How does a small helical protein grip a surface made largely of β-strands, where greasy side chains lie among charges and exposed backbone? Burying the hydrophobic groups is rewarding, but any polar group stripped of water needs a new partner. This is the problem that a SpoVT-AbrB domain-containing protein from Bacillaceae poses to an 85-residue minibinder.

The target sequence is: MVIFTGKTYKNDKGYLYIPVTWREEFNLRSGKVVGIDYKNDCLVIDSKPSREYKQKIDSKGNLTIPLDLREKLHSNNFHIIIEQLEERIILAPILD

The starting binder is: MTLEEIQAILREHLADLERELAAAEGSGRRSREEVEDLQDRVMRVRVMLGNPPLINFLTDEFGPEEALRQVMGDEAASEQLRRRQ

Predicted structure:
Amino acid sequence: MVIFTGKTYKNDKGYLYIPVTWREEFNLRSGKVVGIDYKNDCLVIDSKPSREYKQKIDSKGNLTIPLDLREKLHSNNFHIIIEQLEERIILAPILD
Amino acid sequence: MTLEEIQAILREHLADLERELAAAEGSGRRSREEVEDLQDRVMRVRVMLGNPPLINFLTDEFGPEEALRQVMGDEAASEQLRRRQ
């Protein structure tokens, strides 16, 4: 099931806050290393070891998005979406 | 299955949901929780229709049938897919 959190990611800020509920459900505690990939103008974030980029969730629950990925993105605002089946966070561009 | 075909399925489902939501709001016979669930389903389908990148992502990851199931639920997806046989 896809869940729209109602929260947004701003690419000019470059960090993603992961809500506590989803950090707990997906076992994404502070200090956990997650994988990030670019696909179809979206970013996908999960615990798969095969992801190209690795980033650590900081003590506040924030995740820094690598500059290389930020430069591939053409939108500044993104929906923060939960994909429950594979326990993923998806950043999808907000289109006008 | 093409992006246009997926969008057509989502539009048809959205029309069904909007009729159901209007009936629920007009009658007052549905619980607050049932109305809120319908509103959430409407919102999800509307955002998906406006987001081809997200449709393409889910389709590439799961295939078109499972992508529809992720968005609209198993029963609604199965009904829509049967209609197009």
């Amino acid at each position: 099931m896809v869940i729209f959190t109602g929260k947004t990611y701003k690419n000019d800020k470059g960090y993603l806050y992961i809500p506590v509920t989803w950090r707990e459900e997906f076992n994404l505690r502070s200090g956990k290393v997650v994988g990030i990939d670019y696909k179809n103008d979206c970013l996908v974030i999960d615990s798969k070891p095969s992801r190209e980029y690795k980033q650590k969730i900081d003590s506040k629950g924030n995740l820094t998005i690598p500059l290389d990925l930020r430069e591939k993105l053409h939108s500044n605002n993104f929906h923060i979406i939960i994909e429950q089946l594979e326990e993923r966070i998806i950043l999808a561009p907000i289109l006008d | 299955m093409t992006l246009e075909e997926i969008q057509a399925i989502l539009r048809e489902h959205l029309a069904d949901l909007e009729r159901e939501l209007a009936a629920a709001e007009g009658s007052g016979r549905r619980s607050r929780e049932e109305v809120e669930d319908l509103q959430d389903r409407v919102m999800r389908v509307r955002v998906m229709l406006g987001n081809p990148p997200l449709i393409n992502f889910l389709t590439d990851e799961f295939g078109p049938e499972e992508a529809l199931r992720q968005v609209m639920g198993d029963e609604a997806a199965s009904e829509q897919l049967r209609r197009r046989q």

The binder meets the site through its second, third and fourth helices and a connecting loop. Every mutation is in the binder, and each trial is built on, and compared with, the best design so far. All structures and effects on binding described here are computer predictions, not measurements.

Binder Gln70, in helix 4, hydrogen-bonds to the backbone of target Met1, pairs its own backbone with target Val2 and rests against target Leu85. What does p.Gln70Phe do? It scores far below the starting design, and no reliable bound arrangement emerges. Phenylalanine cannot supply the amide's hydrogen bond, and its ring may crowd the end of the target chain.

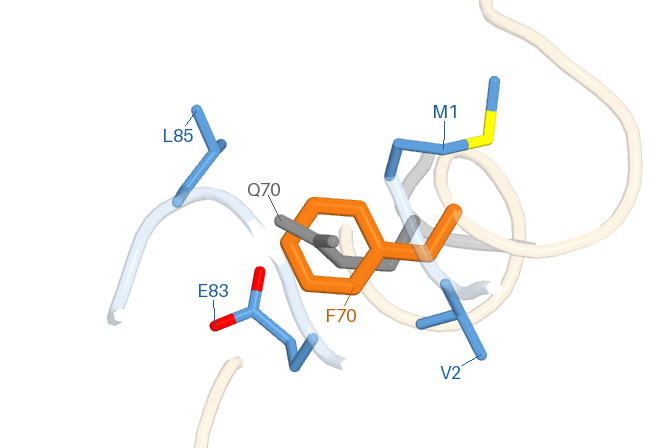
The p.Gln70Phe site, with the old side chain gray, the new one orange, and target Met1, Val2, Glu83 and Leu85 blue. Dashes in these pictures mark polar contacts in a single prediction; the text follows the consensus of the predictions, so the two can differ.

What about p.Phe62Tyr + p.Gln70Tyr, which replaces that same glutamine along with a helix 3 ring lying against target Glu83, Leu85 and Glu86? Predicted binding is reduced. Tyr62 hydrogen-bonds to target Glu83 and Arg88, and Tyr70 to target Glu86, but position 70 loses its bonds to the target backbone. That loss may outweigh the gains, although the mutations are not separated here.

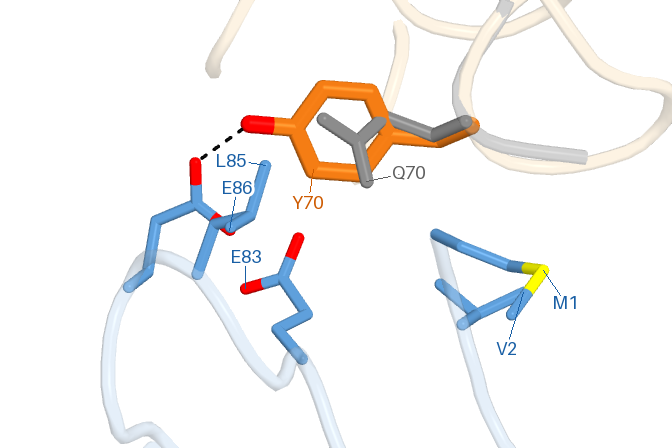
The p.Gln70Tyr mutation beside target Met1, Val2, Glu83, Leu85 and Glu86.

Binder Gly50, ending helix 2, only grazes target Leu95, while Phe62 lies against the target glutamates. How does p.Gly50Leu + p.Phe62Lys fare? It is predicted to be tolerated, with no real gain, and is not kept. Leu50 still hardly reaches the target. Lys62 forms salt bridges with target Glu83 and Glu86, perhaps offset by the lost ring and the nearby positive charge of target Arg88.

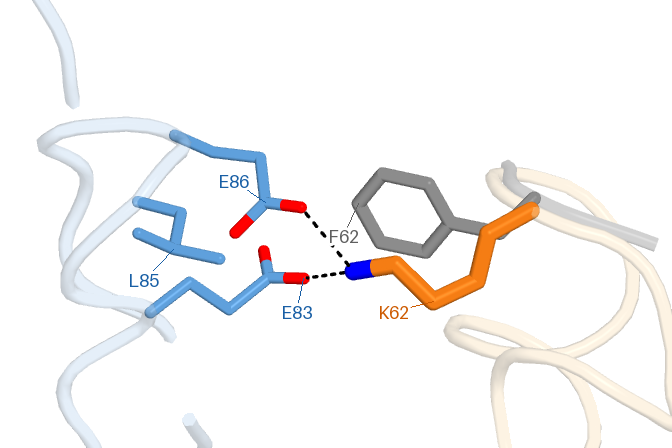
The p.Phe62Lys mutation with target Glu83, Leu85 and Glu86.

Does p.Arg82Trp matter, at a helix 5 position with no lasting hold on the target? Predicted binding is essentially unchanged, and the starting design stays. The tryptophan finds no steady partner either, which probably explains why exchanging a charge for a large ring does so little.

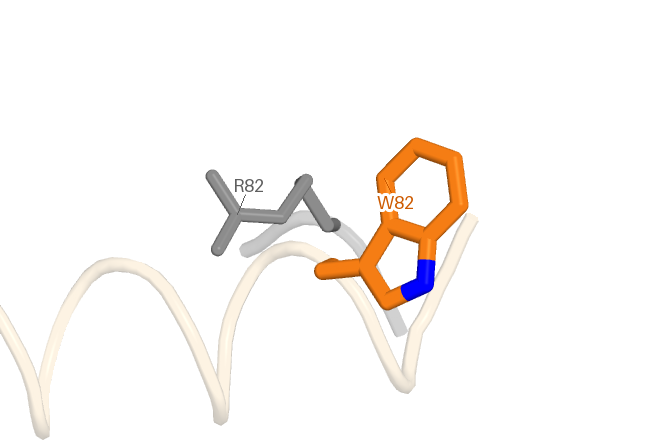
The p.Arg82Trp mutation, with no target residue near enough to draw.

Binder Gly26, in helix 1, also lacks a steady contact. Alanine generally suits helices better, so what comes of p.Gly26Ala? It scores about level with the start and is set aside. Ala26 remains off the interface, while binder Asn56 and Asp60 lose their packing against target Asn40 and Lys39 at no evident cost.

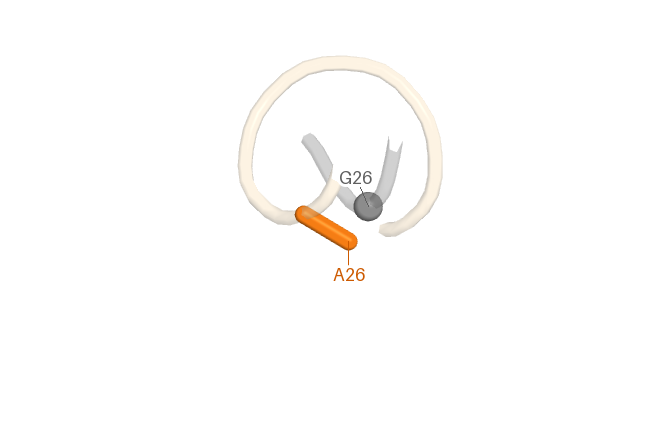
The p.Gly26Ala mutation, too distant for any target residue to be drawn.

In the binder's loop, Asn51 hydrogen-bonds to the backbone of target Pro93, and in helix 3, Leu54 nestles among target Phe4, Ile81, Ile90 and Ala92. What follows from p.Asn51Tyr + p.Leu54Phe? The pair is predicted to be severely damaging, leaving no dependable model of the complex. Either ring might be too bulky for its place, and this trial cannot tell which.

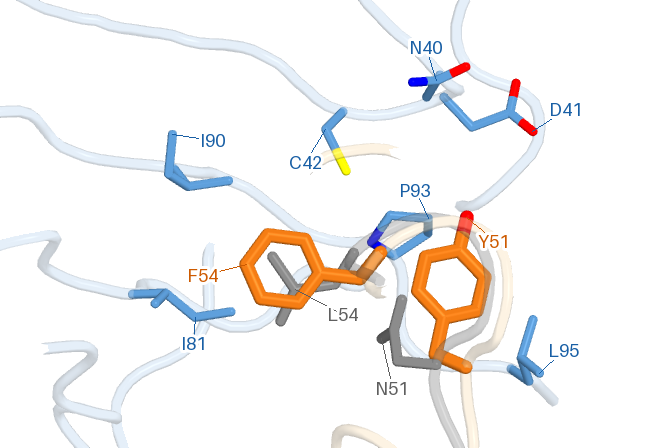
The p.Asn51Tyr + p.Leu54Phe pair amid target residues including Ile81, Ile90, Pro93 and Leu95.

Binder Val47, in helix 2, leans on target Phe4 and His79. What happens when p.Val47Thr exchanges a methyl for a hydroxyl? Predicted binding is improved, and this becomes the best design so far. Threonine touches the same residues, while binder Asn56 and Asp60 shed some packing, so the contacts do not explain the gain. Possibly a more polar group of the same shape suits the neighboring histidine.

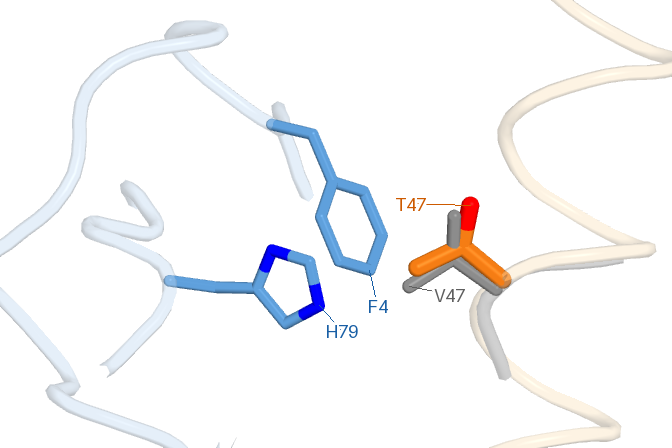
The p.Val47Thr mutation against target Phe4 and His79.

With Thr47 in place, consider binder Leu58, which touches target Val2 from helix 3. How does p.Leu58Tyr compare? It scores far below the best design so far, and the binder can no longer be placed with confidence. A long, rigid ring with a polar tip may not fit the space that leucine occupies.

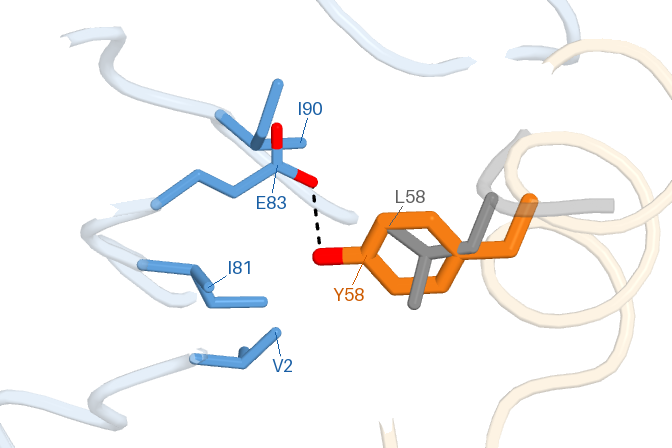
The p.Leu58Tyr mutation with target Val2, Ile81, Glu83 and Ile90.

Early in helix 3, binder Pro53 fits against target Asp41, Pro93 and Leu95; further along, Glu61 forms salt bridges with target Lys39 and Arg88. What is the effect of p.Pro53Gln + p.Glu61His? Predicted binding is sharply reduced, with no trustworthy complex to inspect. Losing the compact ring, the negative charge or both could be responsible.

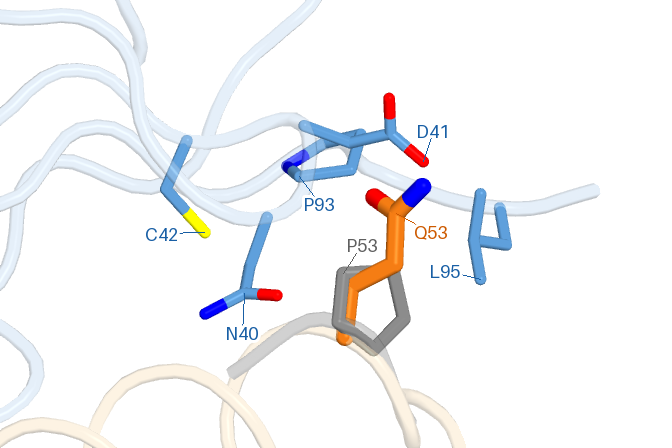
The p.Pro53Gln mutation, laid onto the earlier design's pose, with target Asn40, Asp41, Cys42, Pro93 and Leu95.

And p.Pro53Ser + p.Asp60Glu, which changes that proline together with a helix 3 aspartate hydrogen-bonded to target Asn40? This pair is predicted to be strongly damaging. Glu60 preserves the hydrogen bond and reaches target Lys39, but Ser53 retains only target Pro93, and binder Gln70 loses its bond to target Met1. Lost proline packing is a plausible cause, though it is not isolated.

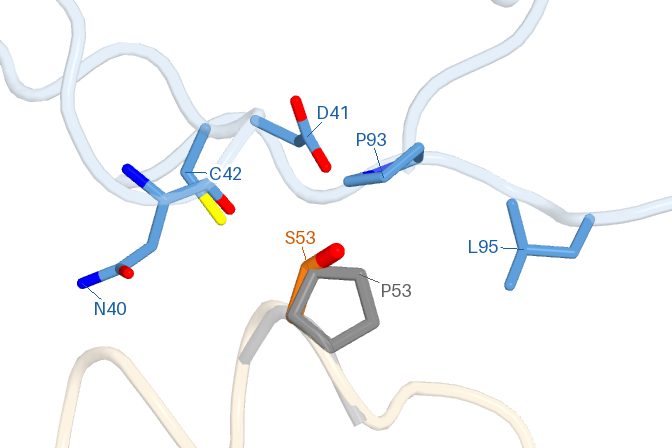
The p.Pro53Ser mutation near target Asn40, Asp41, Cys42, Pro93 and Leu95.

Binder Phe57 spans target Lys39, Val44 and Ile90 from helix 3, while Asn51 holds the backbone of target Pro93. Where does p.Asn51Leu + p.Phe57Val land? It scores far below the best design so far. Leu51 lies against target Phe4 and His79 without the hydrogen bond, and Val57 touches target Lys39, Asn40 and Cys42 but misses Val44 and Ile90. Both the polar anchor and the ring's reach may matter.

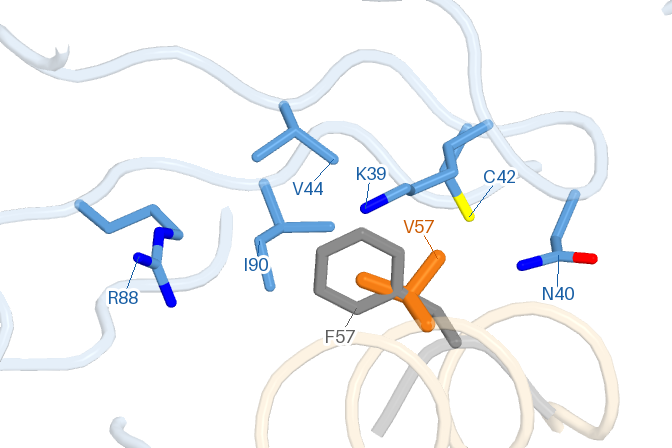
The p.Phe57Val mutation among target Lys39, Asn40, Cys42, Val44, Arg88 and Ile90.

In helix 3, binder Asn56 just brushes target Asn40, and Leu58 meets target Val2. What does p.Asn56Ser + p.Leu58Trp bring? Predicted binding is greatly reduced, and no convincing complex forms. Since tyrosine alone behaves similarly at position 58, crowding by tryptophan is the likelier explanation, though the serine may contribute.

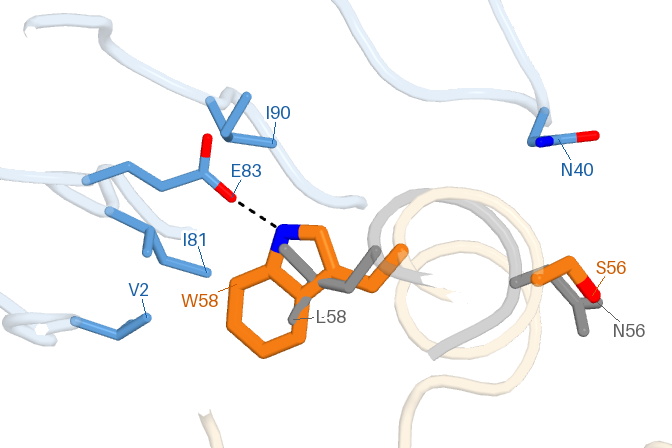
The p.Asn56Ser + p.Leu58Trp pair with target Val2, Asn40, Ile81, Glu83 and Ile90.

What does p.Asn51Tyr do by itself, replacing the loop residue bonded to target Pro93? It is predicted to be severely damaging, and the binder's placement becomes uncertain. The loop probably needs a small polar side chain to approach the target backbone. This mutation could therefore account for the earlier paired result, leaving the effect of p.Leu54Phe unknown.

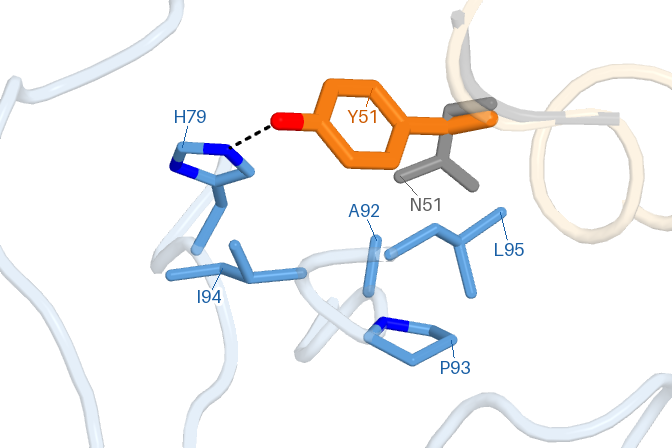
The p.Asn51Tyr mutation beside target His79, Ala92, Pro93, Ile94 and Leu95.

Binder Arg44, in helix 2, now rests on target Phe4, and Asn51 still bonds to target Pro93. How does p.Arg44Gln + p.Asn51Ser turn out? It scores above the best design so far, and both mutations are carried forward. Gln44 and Ser51 preserve those contacts. Binder Gly50 gains a backbone-to-backbone hydrogen bond with target Leu95, and binder Pro52 settles against that leucine, although Leu54 loses target Phe4 and Ile90. The shorter serine may draw the loop closer, but credit belongs to the pair.

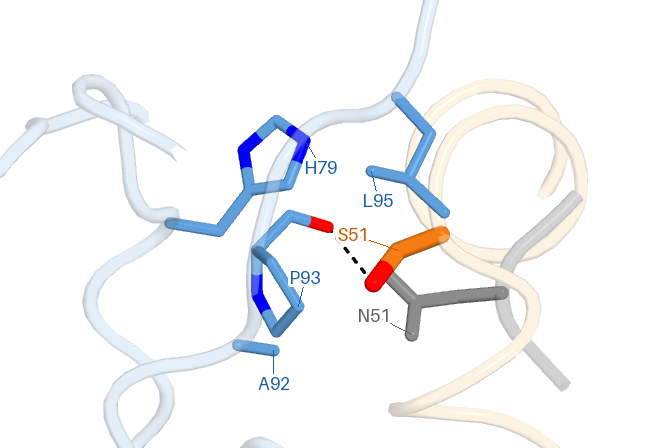
The p.Asn51Ser mutation beside target His79, Ala92, Pro93 and Leu95.

Binder Pro52 thus touches target Leu95 from the start of helix 3. What does p.Pro52Met change? Predicted binding is markedly reduced, falling far short of the best design so far. Met52 finds no steady partner, and binder Gly50 and Ser51 lose their bonds to the target backbone. Proline's rigidity probably holds this segment in the shape those bonds require.

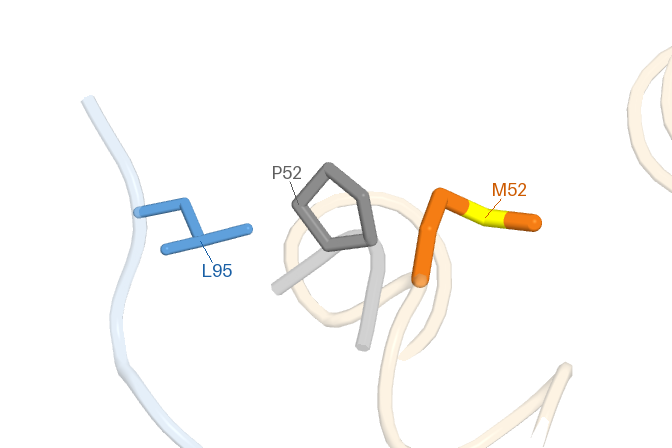
The p.Pro52Met mutation with target Leu95.

Binder Pro53 still contacts target Asp41, Pro93 and Leu95, and Phe62 sits against target Glu83. What should we expect of p.Pro53Leu + p.Phe62Asp? The pair is predicted to be damaging. Leu53 misses target Leu95, and the hydrogen bonds from binder Gly50 and Ser51 disappear. Asp62 forms a salt bridge with target Arg88 but approaches target Glu83 and Glu86, so charge repulsion and a disturbed loop may both contribute.

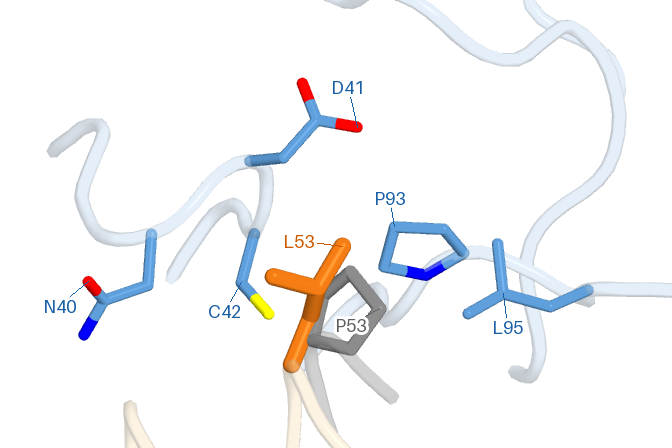
The p.Pro53Leu mutation near target Asn40, Asp41, Cys42, Pro93 and Leu95.

At this stage, binder Leu54 lies against target Ile81 and Ala92. How does the longer side chain of p.Leu54Met perform? It scores below the best design so far. Met54 keeps both partners and adds target Ile90, yet other contacts shift, and binder Gly50 loses its bond to target Leu95. Extra reach here may come at the expense of the neighboring fit.

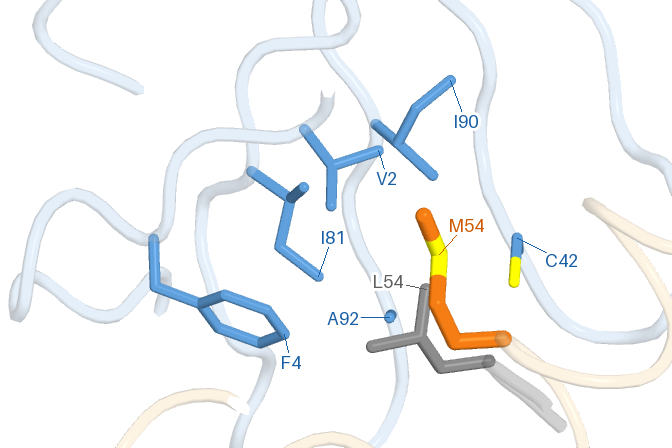
The p.Leu54Met mutation among target Val2, Phe4, Cys42, Ile81, Ile90 and Ala92.

Binder Phe62 touches target Glu83, whereas Pro64, in helix 4, has no steady partner. What is the verdict on p.Phe62Tyr + p.Pro64Ala? The pair is predicted to be advantageous and is kept. Tyr62 hydrogen-bonds to target Glu83 and Glu86 and lies against target Val2, while Ala64 stays off the interface. The gain comes even though binder Glu61 loses its salt bridge to target Lys39 and nears those glutamates. The hydroxyl is a plausible cause, but alanine could also act through the binder's fold.

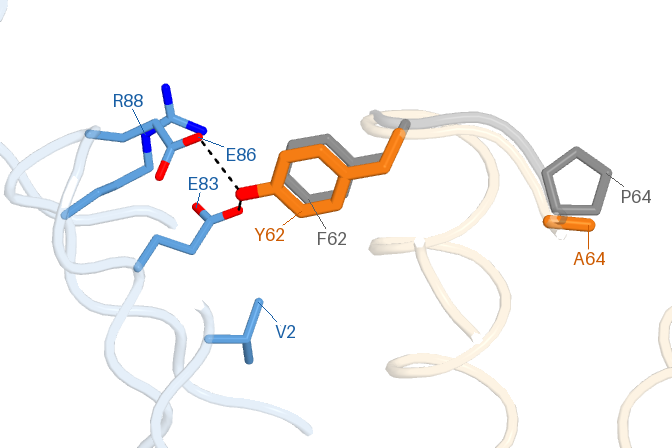
The p.Phe62Tyr + p.Pro64Ala pair with target Val2, Glu83, Glu86 and Arg88.

Neither Ala77 nor Arg82, in the binder's helix 5, makes lasting contact with the target. Does p.Ala77Met + p.Arg82Trp make a difference? Predicted binding is about unchanged, and the pair is not retained. Neither new side chain engages the target, presumably because both lie too far away.

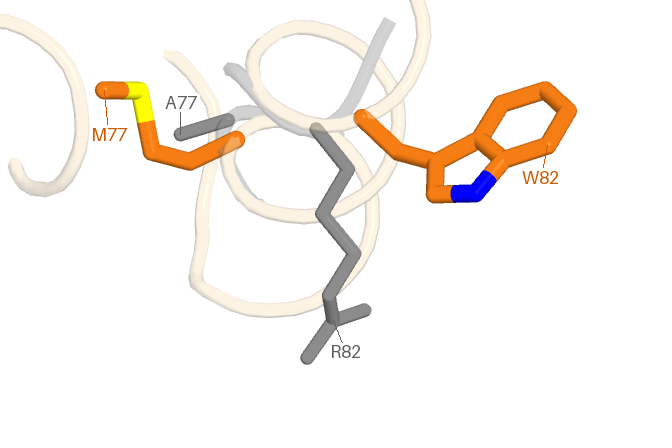
The p.Ala77Met + p.Arg82Trp pair, with no target residue close enough to show.

The best design overall carries p.Arg44Gln + p.Val47Thr + p.Asn51Ser + p.Phe62Tyr + p.Pro64Ala. It scores far above the start, and its interface is predicted with confidence.

Its sequence is: MTLEEIQAILREHLADLERELAAAEGSGRRSREEVEDLQDRVMQVRTMLGSPPLINFLTDEYGAEEALRQVMGDEAASEQLRRRQ

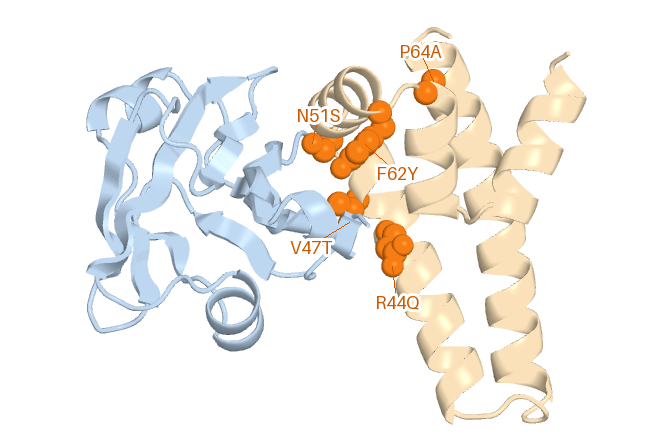
The whole final complex, with the target pale blue, the binder pale orange and side chains that differ from the start as orange spheres.

What, then, does this target want? The predictions favor a closely fitted hydrophobic center, with binder Leu54 against target Ile81 and Ala92, Phe57 reaching target Val44 and Ile90, and leucine retained at 58. Binder Met43, Gln44, Thr47, Met48 and Val71 surround target Phe4, with threonine preferred to valine at 47. Along the backbone of target Pro93 and Leu95, the favored binder segment is Gly50, a small hydrogen-bonding residue such as Ser51, and prolines at 52 and 53. Elsewhere, binder Gln70 holds the backbone of target Val2, Glu61 pairs with target Arg88, and Tyr62 offers a hydroxyl to target Glu83 and Glu86.

The predictions argue against aromatic rings at binder positions 51, 58 and 70, and against methionine at 52 or 54. On the less certain evidence of paired mutations, they also discourage replacing Pro53, shrinking Phe57 or placing an acid at 62. The changes tried in helices 1 and 5 bring no predicted benefit. What the predictions favor is modest adjustment at the interface that preserves both its packing and its hydrogen bonds to the target backbone.